# A nanobody on the helices and loops of a DUF1048 protein

The surface this nanobody covers is made of helical segments and the short loops between them. Much of it is nonpolar, with prolines, small aliphatic residues and a phenylalanine bordered by polar and charged side chains. It belongs to a DUF1048 domain-containing protein from Actinomycetes. All structures and binding outcomes here come from a structure prediction model, and none is an experimental measurement.

Target sequence: MPGFLEKIIGDGEQKKRWKQYRARVKGLPAPFRTAADGLERYLLYRAALAKGDVVMSMHEELVTILEGAAAQKAPVRSVLGPDPVQFADALLSKFAAGEWIDHEQQHLLAAIDQAGALERGGAR

Starting nanobody: EVQLVESGGGLVQTGDSLRLSCAASGSTSGINTMAWFRQAPGKQRELVARVYGASLTYYADFAKVRFTISRDTAKQTVYLQMSSLRPEDTAVYYCAVTDSDTEYWGQGTQVTVSS

Backbone model:
Amino acid sequence: MPGFLEKIIGDGEQKKRWKQYRARVKGLPAPFRTAADGLERYLLYRAALAKGDVVMSMHEELVTILEGAAAQKAPVRSVLGPDPVQFADALLSKFAAGEWIDHEQQHLLAAIDQAGALERGGAR
Amino acid sequence: EVQLVESGGGLVQTGDSLRLSCAASGSTSGINTMAWFRQAPGKQRELVARVYGASLTYYADFAKVRFTISRDTAKQTVYLQMSSLRPEDTAVYYCAVTDSDTEYWGQGTQVTVSS
Repeated sequence: MPGFLEKIIGDGEQKKRWKQYRARVKGLPAPFRTAADGLERYLLYRAALAKGDVVMSMHEELVTILEGAAAQKAPVRSVLGPDPVQFADALLSKFAAGEWIDHEQQHLLAAIDQAGALERGGAR
Repeated sequence: EVQLVESGGGLVQTGDSLRLSCAASGSTSGINTMAWFRQAPGKQRELVARVYGASLTYYADFAKVRFTISRDTAKQTVYLQMSSLRPEDTAVYYCAVTDSDTEYWGQGTQVTVSS
């Protein structure tokens, strides 16, 4: 996991944010800590190609939501709803799911435009 | 127990907008997640949108572009702003809240969109 996480998070600034985020998770009551650990695994897997800043912002929002719920002593499912995958996908939509893919699509479009330009210029 | 009262439904024409409201009352402490569902004649009830806490949202595919869910946590009220309405949006719209493993439902408000 450390090597996989390092590839996602990247630099020292994001590593510090990750450590601070993990400390906040450890401070949660056990039901919320268990939920946070499960959501974290799913989100890291789904956002493996996103930029480290995006991954950190998403997890920081997750733990902020769970801290607020824990302070209210709310049941976990009253916070996450009946389908925790939908909750996780809402976070992904807010932070990660479209922006990374759109960026890679633009790189692909530019490459094909360049290929076309090489053909028109008589390149070999 | 939580009581949910929907309002804002009615008869509108294709292309119109409509804003639904749902107020929660009673034992509302601990409400963190509210939703809109709809049920068209002869169809099963389906999720339209859900809001987690104040602003984190999830939308069904059909709702992503045309509908907006929002919440006023101080009033424990959830809204559904519906735009560019079409006849296929005709349904009874239900407000829901999640409490542990139980969802509580309002009585619904009718939305009818004519051609």

Numbering runs sequentially along each chain and follows no antibody scheme. Each candidate is made from the parent, the best design so far, and compared with it. Mutations are always in the nanobody.

At the start, N32 of CDR1 rests on target V79, and T33 hydrogen bonds to the backbone of target S78 and V79. In CDR2, R50 meets target P82, while Y52, L56 and Y58 gather around the target helix bearing F87. CDR3 reaches target P75 and G81, and its D101 forms a salt bridge with target R77.

## CDR2 and the helix around F87

Candidate 1 combines Y52->R in CDR2 with T98->I in CDR3 and is a much poorer predicted binder. The parent's Y52 lies against target L80, F87 and A90 and hydrogen bonds to the F87 backbone, while T98 rests on target G81. The candidate has no reliable pose, so its contacts are unknown. A charged arginine plausibly suits the ring's nonpolar surroundings poorly.

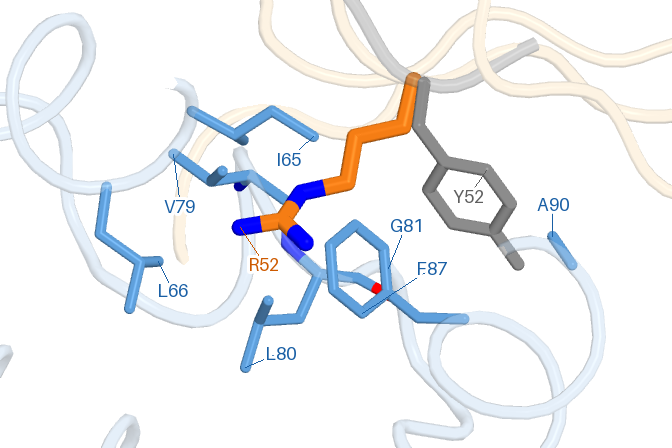
Y52->R overlaid on the parent's pose near target L80, F87 and A90, with the old side chain gray, the new one orange and target residues blue. Each close-up shows one of several predicted models, with close polar atoms joined by dashes; the text counts only contacts that most of the models share.

Candidate 2 carries Y52->V, Y58->R and S100->N, and the predicted effect is strongly negative. In the parent, Y58 lies on target Q86 and D89, and S100 on target P75. The model cannot place this candidate with confidence. Valine keeps position 52 nonpolar but is short and has no hydroxyl, so greasiness alone may not suffice.

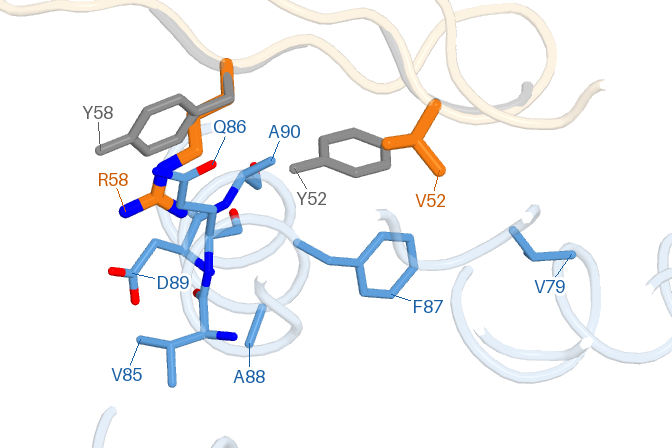
Y52->V and Y58->R overlaid on the parent's pose near target Q86, F87, D89 and A90.

Candidate 3, with G30->L, T57->D and Y58->W, is predicted to bind less well. G30 only grazed target S78, whereas L30 settles on target A74. D57 brushes target A90 as threonine did, and W58 keeps target Q86 but loses D89. The added negative charge or the bulkier ring could be costly, though these contacts do not settle the cause.

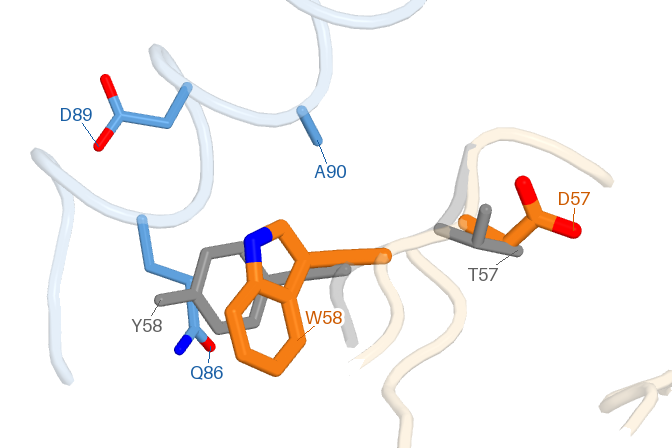
Y58->W and T57->D beside target Q86, D89 and A90.

The pair R50->V and T57->S in candidate 4 is predicted to be highly deleterious. No dependable pose emerges. T57 had little contact to lose, so suspicion falls on R50, whose long side chain reaches target P82 across a gap that valine may not span.

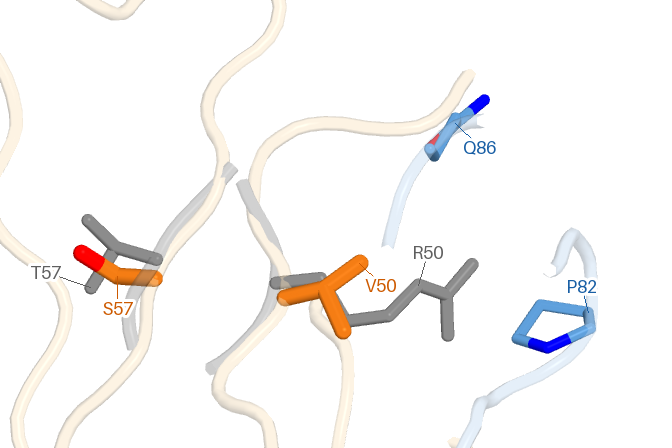
R50->V and T57->S with target P82 and Q86.

Candidate 5 introduces Y52->W, Y58->L and E103->R, and predicted binding falls sharply. Its placement is uncertain. E103 in CDR3 merely skimmed target P82, but both tyrosines sat against the target. Tryptophan keeps position 52 aromatic, yet its larger ring may not fit beside target L80 and F87.

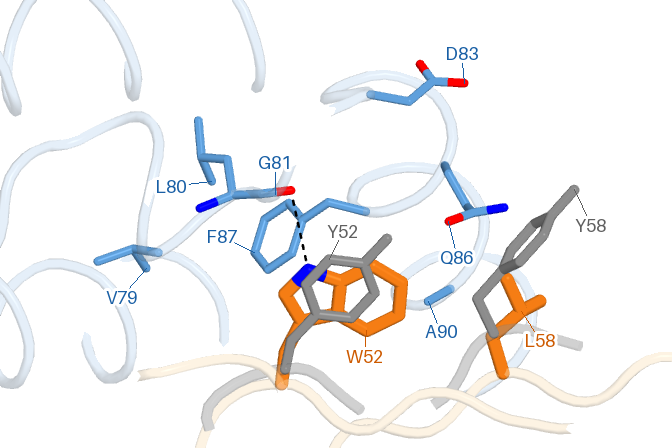
Y52->W and Y58->L near target L80, Q86, F87 and A90.

In candidate 6, L56->K, T57->S and Y58->D are together predicted to be very harmful. L56 normally nestles against target F87, A90, L91 and K94. With no trustworthy pose, the explanation is an inference: lysine would bring charge into a largely nonpolar site near target K94, and D58 could repel target D89.

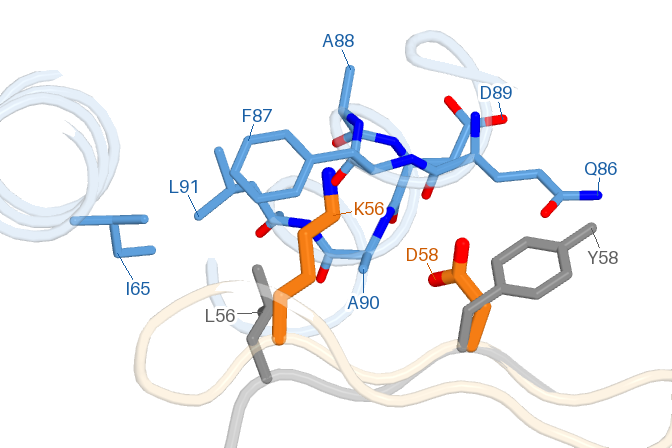
L56->K and Y58->D overlaid on the parent's pose near target F87, D89, A90 and L91.

## CDR1, CDR3 and the stretch from Q72 to S78

Candidate 7 pairs S29->F in CDR1 with S100->G in CDR3 and is a better predicted binder. S29 had no lasting contact, whereas F29 lays its ring on target Q72. Position 100 gives up its packing on target P75 and only brushes P75, R77 and S78. The ring may bury more surface, and glycine may let CDR3 adjust, but their contributions cannot be separated.

Both mutations are carried forward. In this new parent, N32 hydrogen bonds to target Q72, and R50 and Y52 to target Q86. The D101 salt bridge is gone, which suggests it was dispensable.

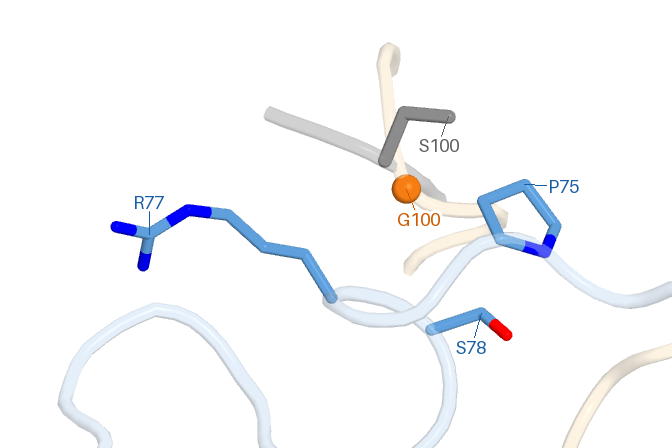
S100->G beside target P75, R77 and S78.

Candidate 8 makes F29->S, Y52->W and G100->S, with a large negative predicted effect. The changes at 29 and 100 are reversions, so this is the starting nanobody with only Y52->W. The start had a defined pose and this candidate has none, which implicates tryptophan itself. It probably cannot reproduce tyrosine's fit and hydrogen bonding.

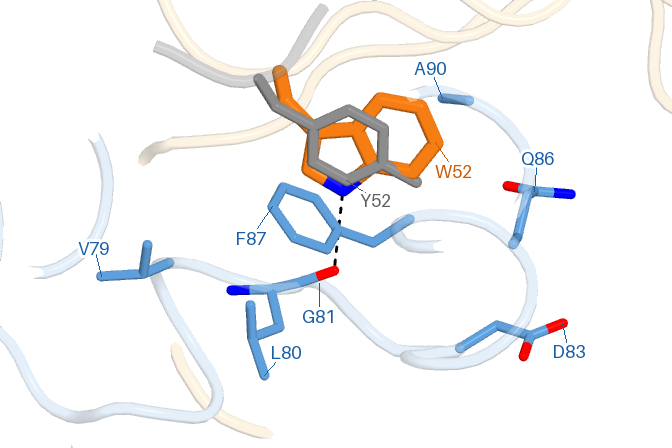
Y52->W near target L80, Q86, F87 and A90.

## Around V79, P82 and Q86

With N32->V, Y52->M and Y58->G, candidate 9 is a far poorer predicted binder. The model finds no convincing arrangement. Valine cannot make N32's hydrogen bond to target Q72, methionine lacks Y52's ring and hydroxyl, and glycine leaves no side chain to cover target Q86. Any of these could contribute.

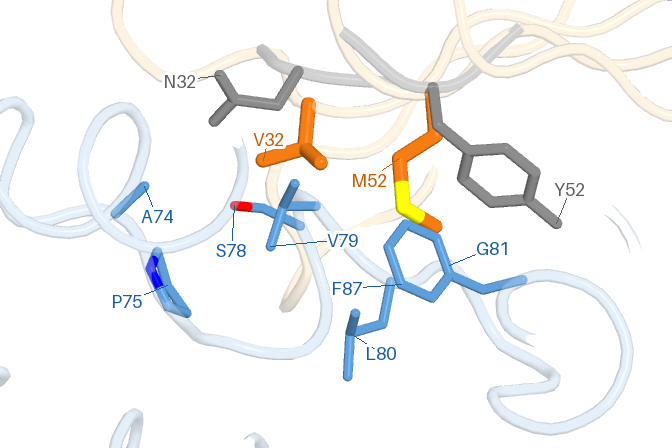
Y52->M and N32->V overlaid on the parent's pose near target V79, L80 and F87.

Candidate 10 brings R50->Y, D99->N and G100->S, a combination predicted to be strongly deleterious. D99 and G100 touched the target only lightly, while R50 both rested on target P82 and hydrogen bonded to target Q86. The new pose is unresolved, but a rigid ring may be unable to follow arginine's flexible path to both.

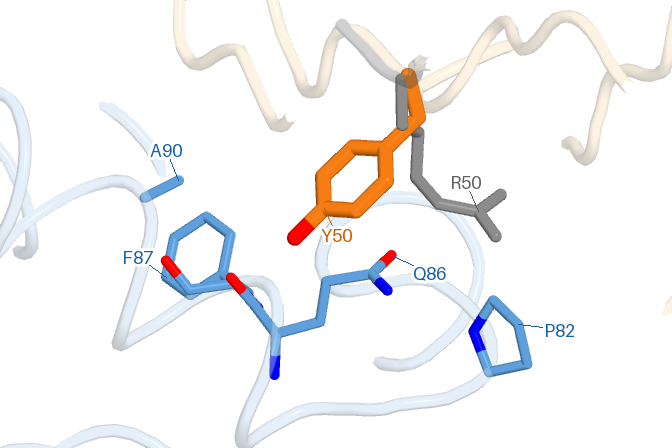
R50->Y overlaid on the parent's pose near target P82 and Q86.

For candidate 11, with S55->P, Y58->L and G100->R, the predicted effect is markedly negative. P55 grazes target E61 and K94, where serine made no regular contact. L58 extends from target Q86 to D89 and A90, and the nanobody's A54 gains target I65. R100 only skims target R77 and S78.

Meanwhile F29 and N32 both lose target Q72, and N32 moves from target V79 to S78, bonding to its backbone. A stiffer CDR2, or like charges at R100 and target R77, may have shifted the nanobody. New contacts in one place need not repay losses in another.

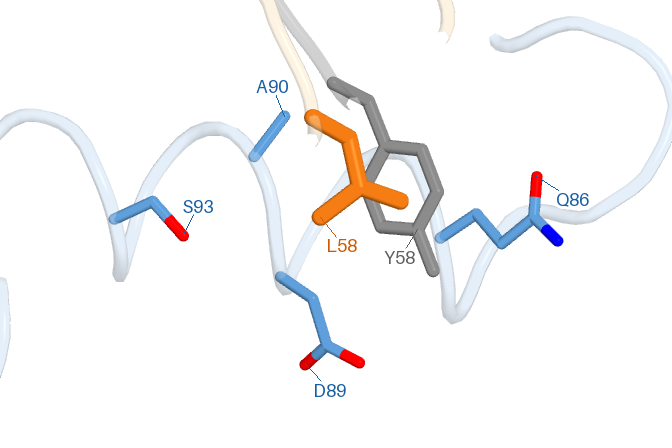
Y58->L beside target Q86, D89 and A90.

Candidate 12 has F29->Y, Y52->K and Y58->I and is predicted to bind far less well. It yields no credible pose. Adding a hydroxyl to the ring on target Q72 is a modest change, and isoleucine offers target Q86 a smaller surface. The likelier problem is lysine, which replaces the ring against target L80 and F87 with a flexible, charged chain.

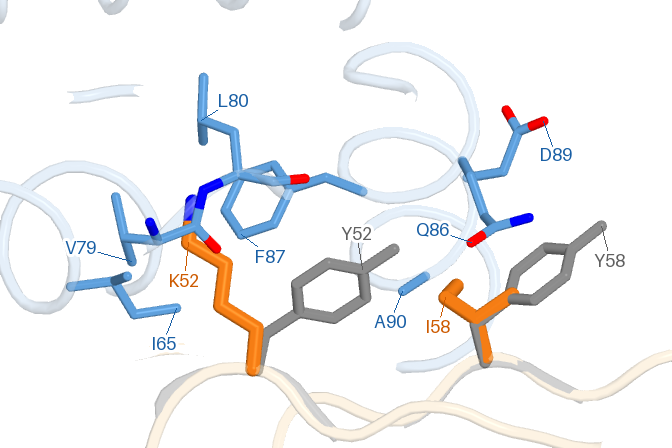
Y52->K and Y58->I overlaid on the parent's pose near target L80, Q86, F87 and A90.

N32->K and R50->I, in candidate 13, are jointly predicted to be severely harmful. The binding mode is again uncertain. Lysine would put a charge next to target V79, and isoleucine could neither supply R50's hydrogen bond to target Q86 nor match its reach toward P82.

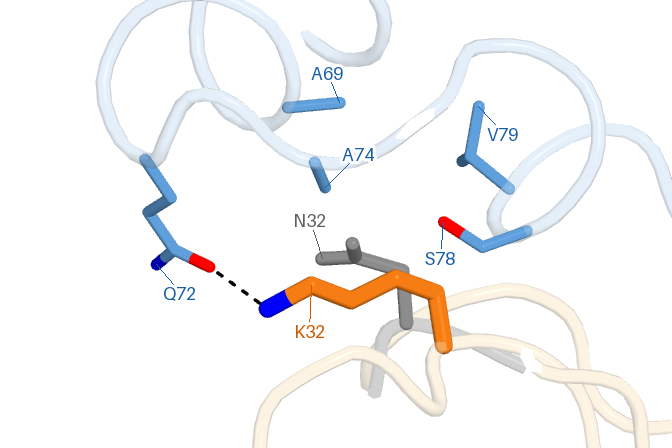
N32->K near target A69, Q72, S78 and V79.

Candidate 14 combines S55->A, Y58->W and G100->Q and is a substantially poorer predicted binder. It cannot be placed reliably. S55 had no stable contact, and W58 could still lie on target Q86 in candidate 3. Glutamine may crowd CDR3 near target P75 and S78, but the available contacts leave the result unexplained.

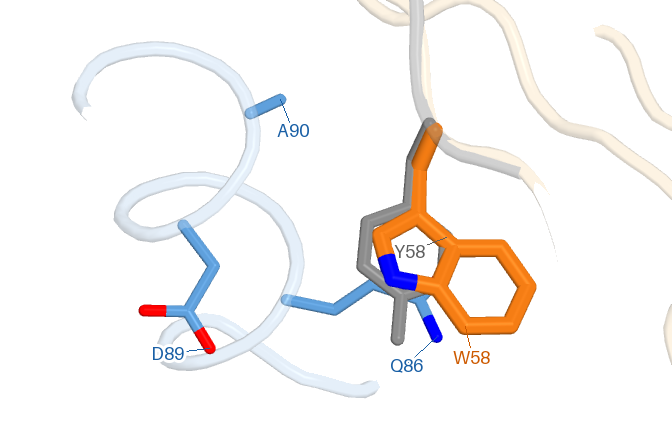
Y58->W overlaid on the parent's pose near target Q86, D89 and A90.

## The nonpolar surface from A69 to L91

Candidate 15 carries N32->L, T98->I and D101->L, which together are predicted to be beneficial. L32 gives up asparagine's hydrogen bond to target Q72 and spreads over target A69, Q72, S78 and V79. I98 rests on target G81, where the parent's threonine only brushed R77 and S78. L101 covers target P75, replacing an aspartate without a persistent partner.

F29 shifts onto target A74 and P75, with its backbone now hydrogen bonding to target Q72, and Y52 loses its bond to the F87 backbone. Broader nonpolar burial probably outweighs the lost bonds, though no single mutation can take the credit. Since I98 is accommodated here, Y52->R looks the likelier culprit in candidate 1. This candidate becomes the parent.

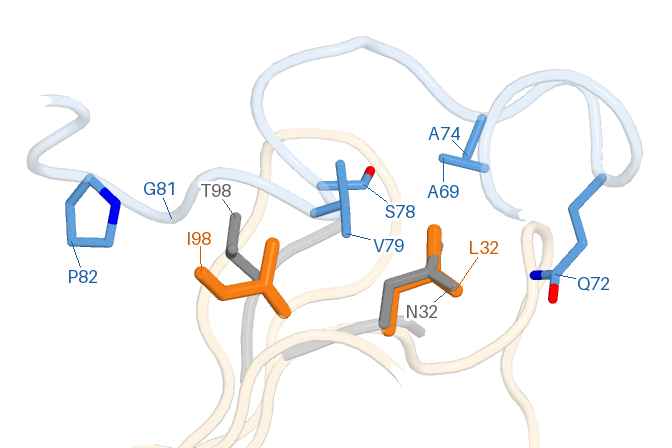
N32->L and T98->I with target A69, Q72, S78, V79 and G81.

Candidate 16 makes L32->F, L56->G and Y58->W, and its predicted binding is much weaker. No firm pose is found. Glycine removes the side chain that in this parent meets target I65, F87, A90, L91 and K94. Phenylalanine may also be too bulky beside target A69 and V79, and tryptophan may disturb Y58's fit on target Q86 and A90.

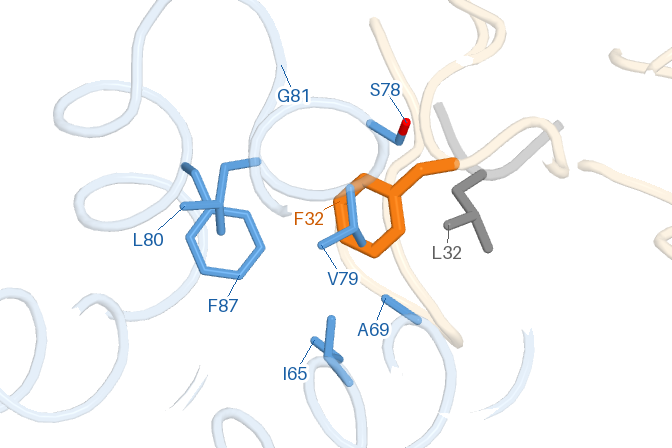
L32->F overlaid on the parent's pose near target A69, S78 and V79.

Y52->H and L56->V make up candidate 17, whose predicted effect is heavily negative. The model gives no assured placement. Both replacements are smaller than the originals, and histidine is more polar, so they may leave the surface around target F87 and A90 underfilled.

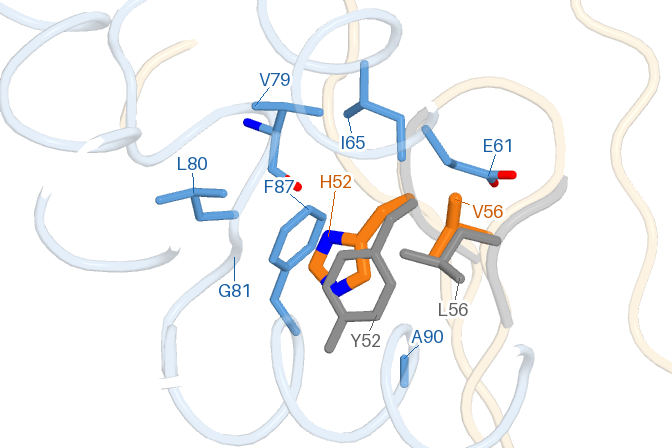
Y52->H and L56->V overlaid on the parent's pose near target I65, L80, F87 and A90.

## What this target wants

Candidate 15 is the best design overall, a far better predicted binder than the start, with a confidently modelled interface. It carries S29->F, N32->L, T98->I, S100->G and D101->L.

Final nanobody: EVQLVESGGGLVQTGDSLRLSCAASGSTFGILTMAWFRQAPGKQRELVARVYGASLTYYADFAKVRFTISRDTAKQTVYLQMSSLRPEDTAVYYCAVIDGLTEYWGQGTQVTVSS

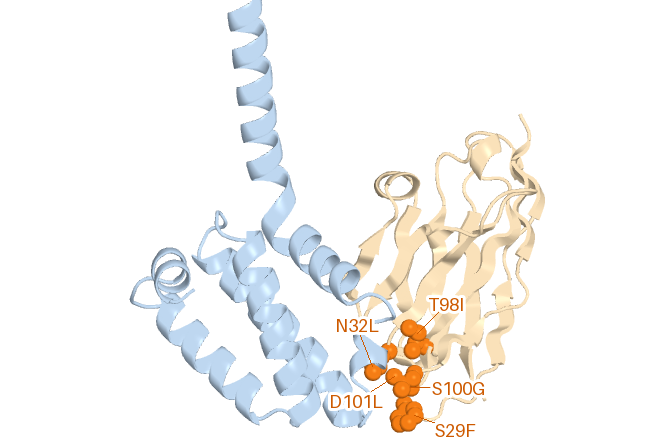
The whole final complex, with the target pale blue, the nanobody pale orange and side chains that differ from the start as orange spheres.

The predictions favor preserving CDR2: a long hydrogen bond donor, R50, for target P82 and Q86; Y52 for target L80, F87, A90 and Q86; L56 for the patch around target I65, F87 and L91; and Y58 over target Q86 and A90. Every candidate altering one of these fared worse, although only Y52->W can be judged alone. T33, never mutated, keeps its hydrogen bonds to the target backbone at S78 and V79.

In CDR1 and CDR3, the predictions favor nonpolar coverage: F29 on target A74 and P75, L32 between target A69 and V79, I98 on target G81 and L101 on target P75. Glycine suits position 100, where its backbone hydrogen bonds to target S78. The pattern argues against charge at nanobody positions 32, 52 and 56, against shortening 50 or 56, against bulk at 100, and against replacing Y52, even with another aromatic residue.